User: The target is a bacterial PF08974 domain protein: MWDALHFVLTGVSSSKPIKNNPFSEAVVGVSFIEGVEEFISYTEKSRIKDIVFALDHFDIEKVMENFSMKECKQANIYPDIWTYEEETDEIKEELMDYFQNLKDFYKKILEVNGNVMVTIC

The starting design is a 67-residue minibinder: SSLEEMFEELVDKLAERLAEKHGEEAGEELAERLREAFEEQGNMPGDILFGFSDDEELRDLILKLID

Where does it sit?

Expert: Its second strand pairs with the target's backbone from Asn115 to Thr119. On one side its helices cover target Ile33, Ile40 and Tyr42; on the other, binder Leu49 meets the helix carrying target Phe105. Every structure here, and every gain, loss or tie, is computed rather than measured.

User: The first trial is L14M/R59L. Binder Leu14 touches target Ile33, Ile40 and Met117, and binder Arg59 forms a salt bridge with target Glu44. Would you call the result a stronger or weaker binder?

Expert: Much weaker, by prediction. Methionine keeps only target Ile40, and leucine touches target Tyr42 and Glu44 without pairing charges. Either loss could be responsible.

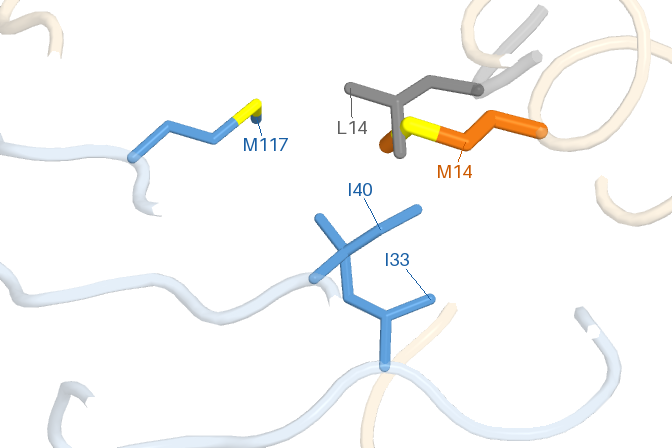
L14M beside target Ile33, Ile40 and Met117, with the old side chain gray, the new orange and target residues blue. Each close-up shows one of several predicted models, with close polar atoms joined by dashes; a bond that most other predictions lack is treated as absent in the text.

User: Binder Arg17 hydrogen-bonds to the backbone of target Glu34. Is L14W/R17T expected to enhance or reduce affinity?

Expert: It is expected to reduce it sharply. The variant cannot be placed reliably, so contacts offer no explanation.

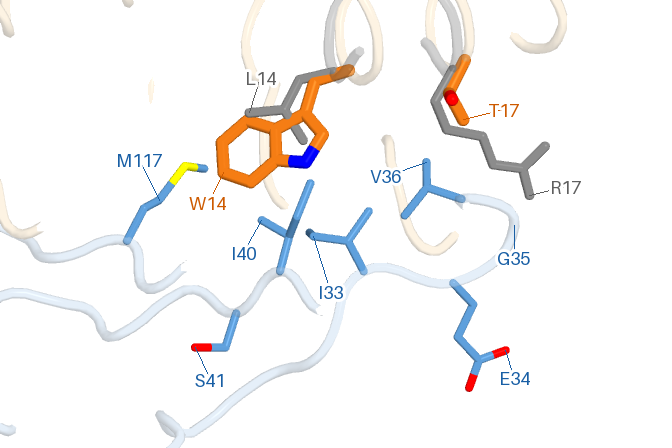
L14W/R17T laid onto the earlier pose, near target Ile33, Glu34 and Ile40.

User: Binder Ile48 pairs through its backbone with target Thr119. Is I48A a gain-of-affinity edit?

Expert: Yes, predicted affinity improves, and this becomes the current lead. Alanine keeps that pairing, while binder Leu65 gains a backbone bond to target Glu34. Nothing local explains the gain.

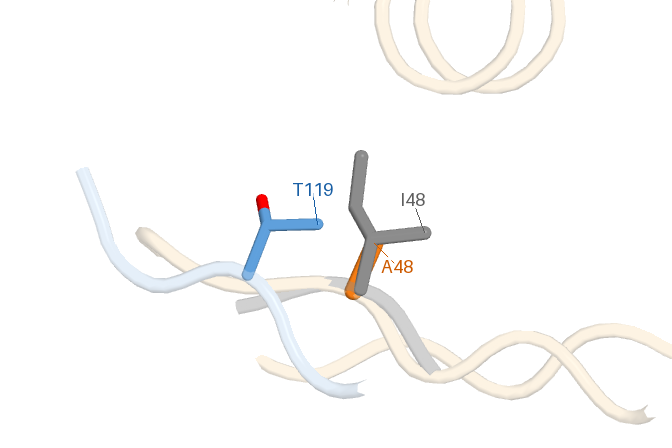
I48A beside target Thr119.

User: Binder Lys13 pairs with target Glu38, and binder Leu49 nestles among target Leu102, Phe105, Tyr106 and Val118. Where does K13L/L49I land relative to the current lead?

Expert: On par in the predictions, and ties are not carried forward. Isoleucine trades target Leu102 for Val116. Leucine lies against target Val36, Glu38 and Ile40, perhaps offsetting the lost salt bridge.

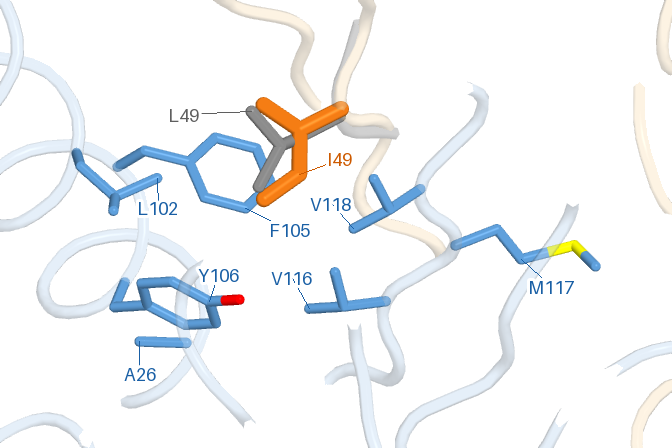
L49I among target Leu102, Phe105, Tyr106, Val116 and Val118.

User: Binder Arg17 holds the target's Glu34 loop, while binder Gly42 grazes target Phe105. How does R17K/G42L affect binding strength?

Expert: Modelled strength falls steeply. Lysine loses the loop hydrogen bond. Leucine reaches target Lys108 and Ile109, possibly displacing binder Glu40, which loses its salt bridge there. Neither edit can be blamed alone.

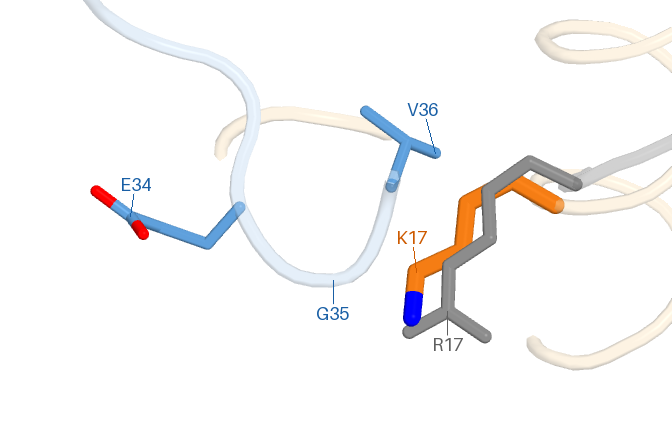
R17K beside target Glu34, Gly35 and Val36.

User: On the second strand, binder Asp47 touches target Ile120. Would D47Q make a stronger or weaker binder?

Expert: Stronger, by prediction, so it joins I48A in the current lead. Glutamine adds contacts with target Trp2 and Val118 and hydrogen-bonds to the backbone of target Val27. A longer, neutral side chain probably suits this largely nonpolar spot.

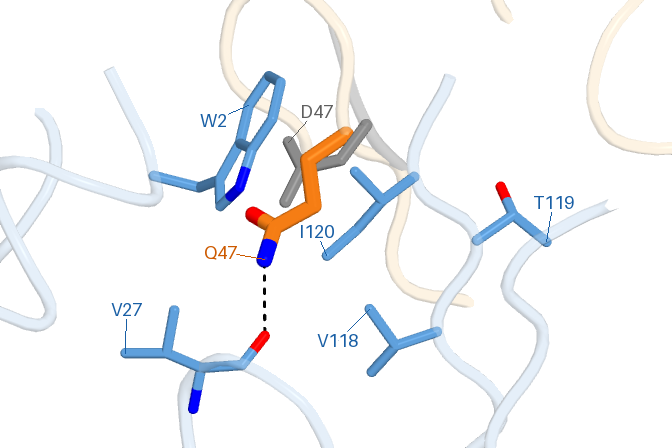
D47Q among target Trp2, Val27, Val118 and Ile120.

User: Binder Arg59, on the third helix, still pairs with target Glu44. Does R59Y gain affinity?

Expert: No, computed affinity drops greatly. Tyrosine hydrogen-bonds to that glutamate, but the salt bridge goes, as does binder Lys13's with target Glu38. Losing both may explain it.

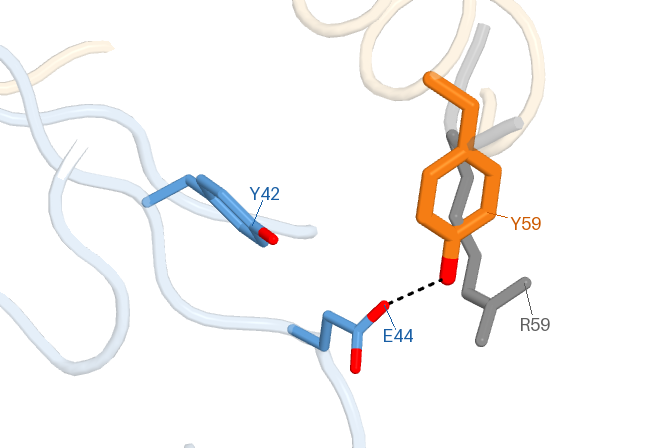
R59Y beside target Tyr42 and Glu44.

User: Binder Phe52 rests on target Met117 and pairs backbones with target Asn115. Where does F52Y land?

Expert: Far below the current lead, as modelled. Tyrosine adds contacts with target Asn115 and Val116, but the binder's third helix loses some with target Ser31, Glu34 and Glu44. Accommodating the hydroxyl may shift that helix.

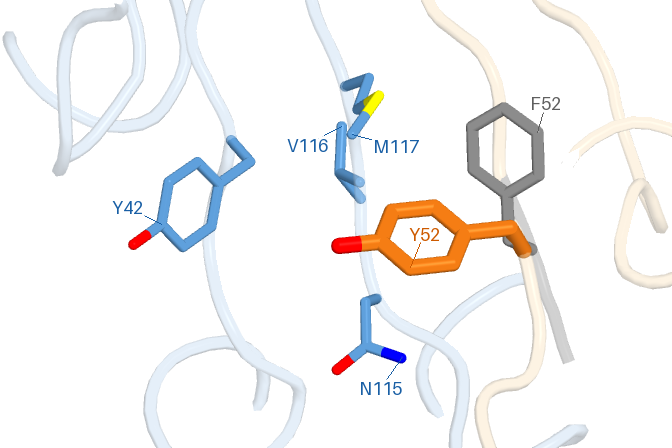
F52Y near target Tyr42, Asn115, Val116 and Met117.

User: Binder Gly42 only brushes target Phe105, and binder Leu63 touches target Tyr42. What does G42L/L63R do to binding strength?

Expert: Predicted strength increases, and both edits enter the current lead. Leucine now lies against target Asn101 and Phe105, arginine forms a salt bridge with target Glu44, and binder Glu40 regains its bridge to target Lys108. Packing and charge pairing may both contribute.

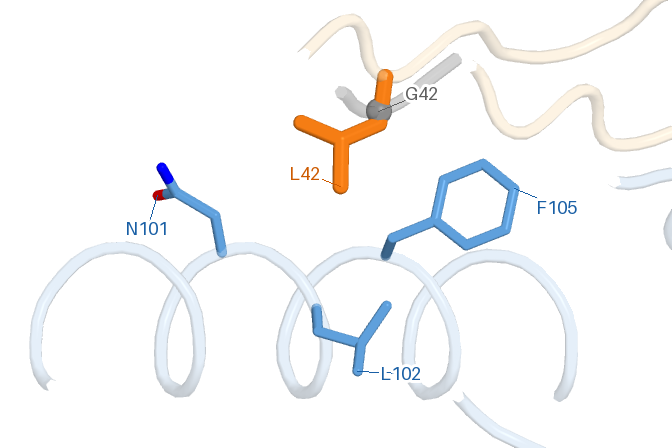
G42L beside target Asn101, Leu102 and Phe105.

User: Binder Ala48 has just its backbone bond to target Thr119. Should reverting it with A48I enhance or reduce affinity?

Expert: Neither is expected, so alanine stays. The bond persists, and alanine's earlier advantage apparently depends on the surrounding sequence.

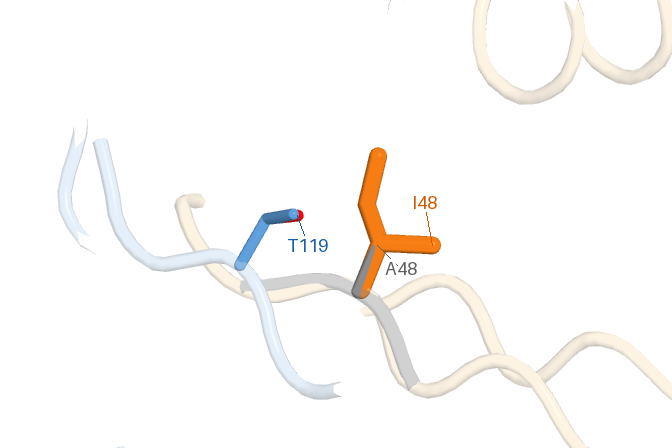
A48I beside target Thr119.

User: Binder Lys13 pairs with target Glu38, and binder Arg17 with the backbone of target Glu34. Is K13L/R17K a gain in affinity?

Expert: No, predicted affinity is about unchanged. Leucine contacts target Glu38 and Ile40, while lysine bonds to the backbone of target Gly35, plausibly preserving the hold on that loop.

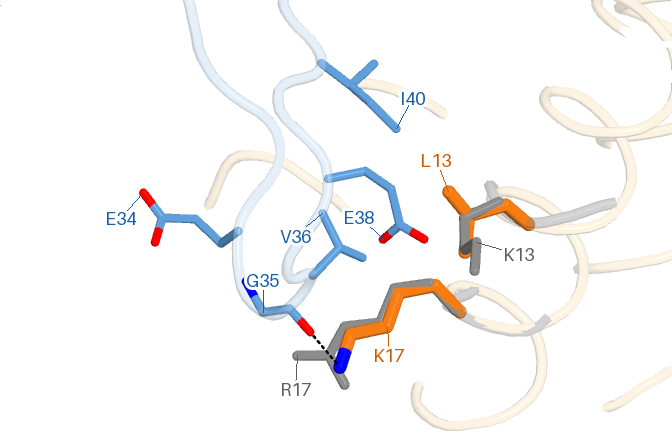
K13L/R17K near target Glu34, Gly35, Glu38 and Ile40.

User: Binder Arg63 bridges to target Glu44. Where does R63K land against the current lead?

Expert: Level with it, as computed. Lysine makes the same salt bridge, suggesting either positive side chain serves.

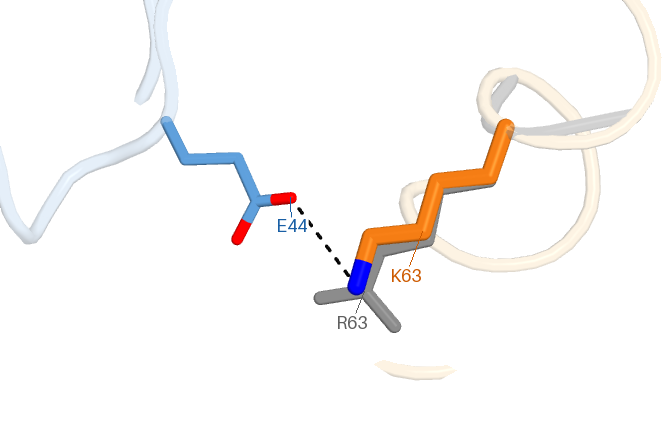
R63K beside target Glu44.

User: Binder Phe52 covers target Met117. What is the impact of F52S?

Expert: Predicted binding weakens greatly. The backbone pairing survives, but small, polar serine leaves the methionine, a likely cost. Binder Glu40 also loses target Phe105 and Lys108.

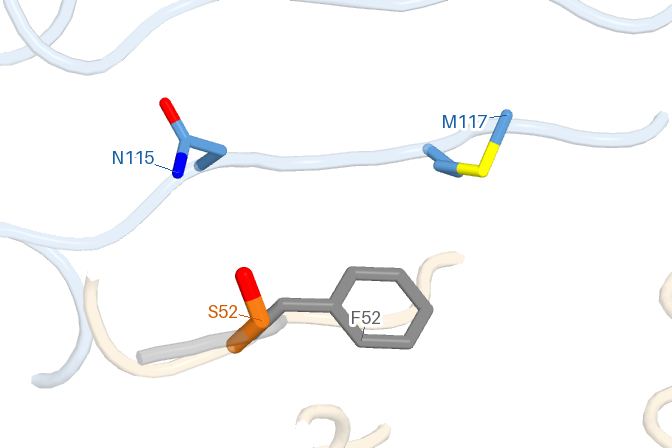
F52S beside target Asn115 and Met117.

User: Binder Leu65 touches target Ile33 and shares a backbone bond with target Glu34. Would L65R be stronger or weaker?

Expert: Far weaker, the prediction says. Arginine still reaches both residues, but binder Ile66 loses target Ser31. A charge may sit poorly against the nonpolar target Ile33.

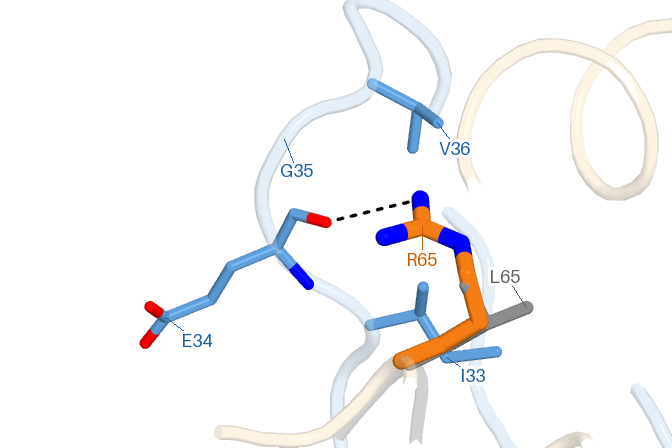
L65R beside target Ile33 and Glu34.

User: Binder Asp54, in a loop, pairs with target Lys45 and hydrogen-bonds to target Asn115. Is D54Y expected to enhance or reduce affinity?

Expert: A large reduction is expected. Tyrosine contacts target Tyr42 and Asn115 through Met117, but the salt bridge disappears and binder Leu65 leaves target Ile33 and Glu34, suggesting the binder shifts.

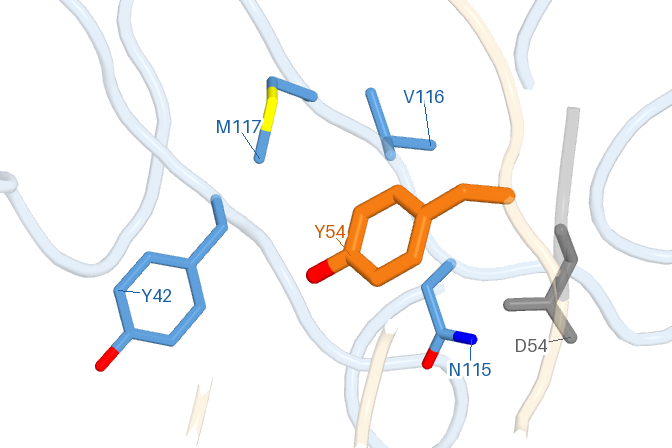
D54Y near target Tyr42, Asn115 and Met117, with the old binder laid onto the new pose.

User: At that same partner of target Lys45, is D54E a gain-of-affinity edit?

Expert: No, modelled affinity holds steady. Glutamate keeps the salt bridge without the bond to target Asn115, so the charge seems to matter more.

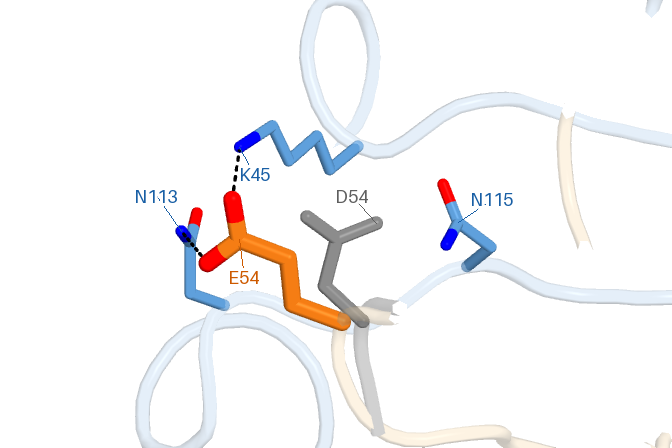
D54E near target Lys45, Asn113 and Asn115.

User: Binder Gln47 hydrogen-bonds to target Val27 and Tyr98, and binder Phe50 pairs backbones with target Met117. Where does Q47Y/F50V land?

Expert: On par with the current lead, by prediction. Tyrosine keeps the bond to target Val27 and adds target Trp2 and Ile120, perhaps compensating for the other bond. Valine preserves the strand pairing.

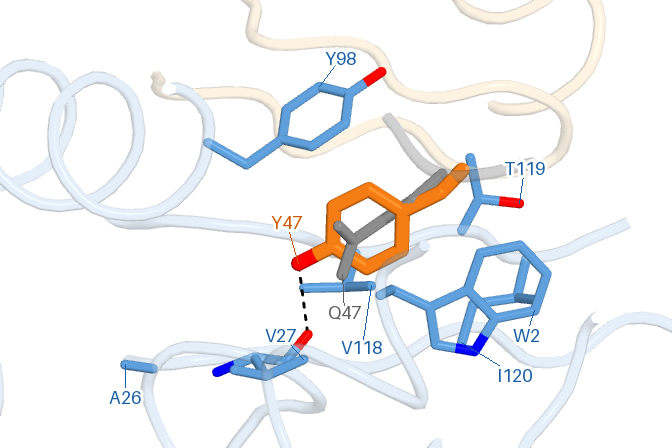
Q47Y among target Trp2, Val27, Tyr98 and Ile120.

User: The binder's terminal Asp67 hardly reaches target Glu34. How does D67I affect binding strength?

Expert: Computed strength is essentially unaffected. Isoleucine leans on that glutamate, probably too peripheral a contact to matter.

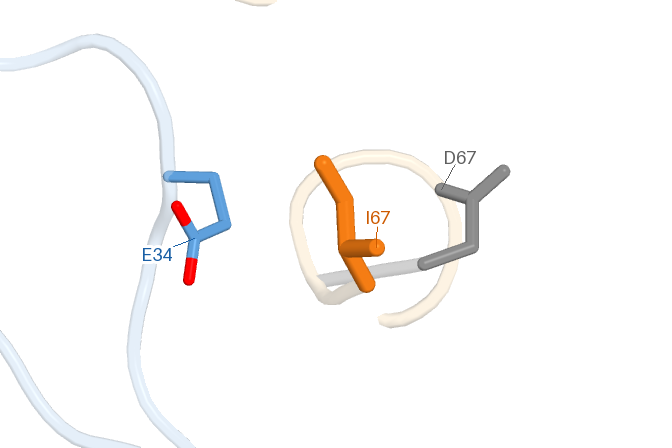
D67I beside target Glu34.

User: On the first strand, binder Glu40 touches target Phe105 and pairs with target Lys108. Would E40W be stronger or weaker?

Expert: Neither; predicted binding is comparable. Tryptophan spreads over target Lys108, Ile109 and Val112, apparently trading the salt bridge for packing of similar worth.

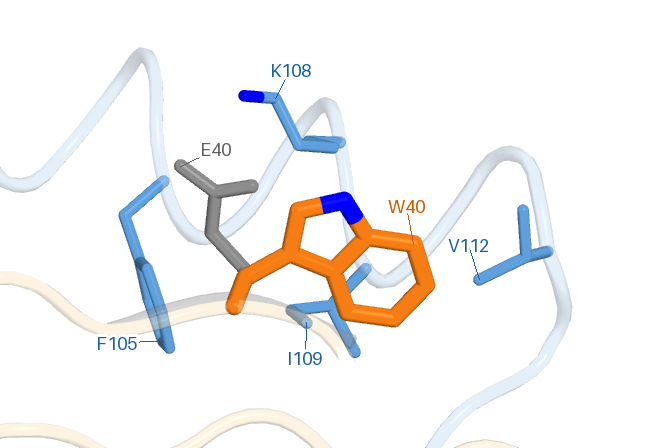
E40W near target Phe105, Lys108, Ile109 and Val112.

User: Which design is best overall?

Expert: The one carrying G42L/D47Q/I48A/L63R, predicted to be far better than the start, with a confidently modelled interface: SSLEEMFEELVDKLAERLAEKHGEEAGEELAERLREAFEEQLNMPGQALFGFSDDEELRDLIRKLID

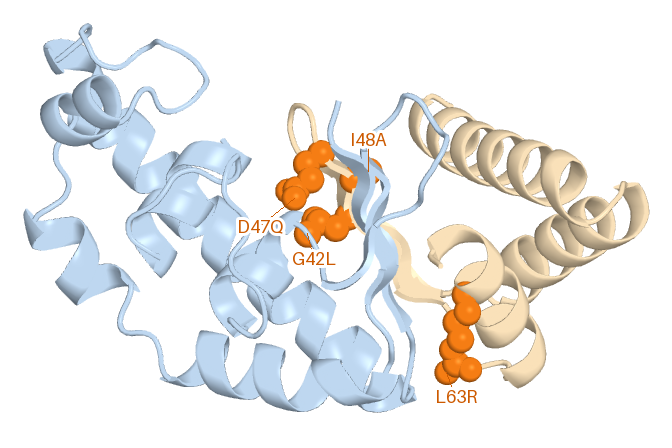
The final complex, target pale blue and binder pale orange, with side chains changed from the start as orange spheres.

User: What does this target want from a binder?

Expert: The predictions favor backbone pairing through binder positions 46, 48, 50 and 52, flanked by nonpolar side chains: Phe52 on target Met117, Leu14 and Leu65 on target Ile33, and leucine or isoleucine at 49 against target Phe105. At binder position 47, they prefer a neutral side chain long enough to reach the backbone of target Val27.

Around that core, they favor an acid at binder position 54 for target Lys45, a base at 63 for target Glu44, and a hydrogen-bond donor at 17 for the target's Glu34 loop. Binder Leu42 and Arg63 arrive together and share the credit for their gain.

They disfavor serine or tyrosine at binder position 52, tyrosine at 54 or 59, and arginine at 65. Replacing binder Leu14 also looks risky, though it is only ever changed alongside another residue.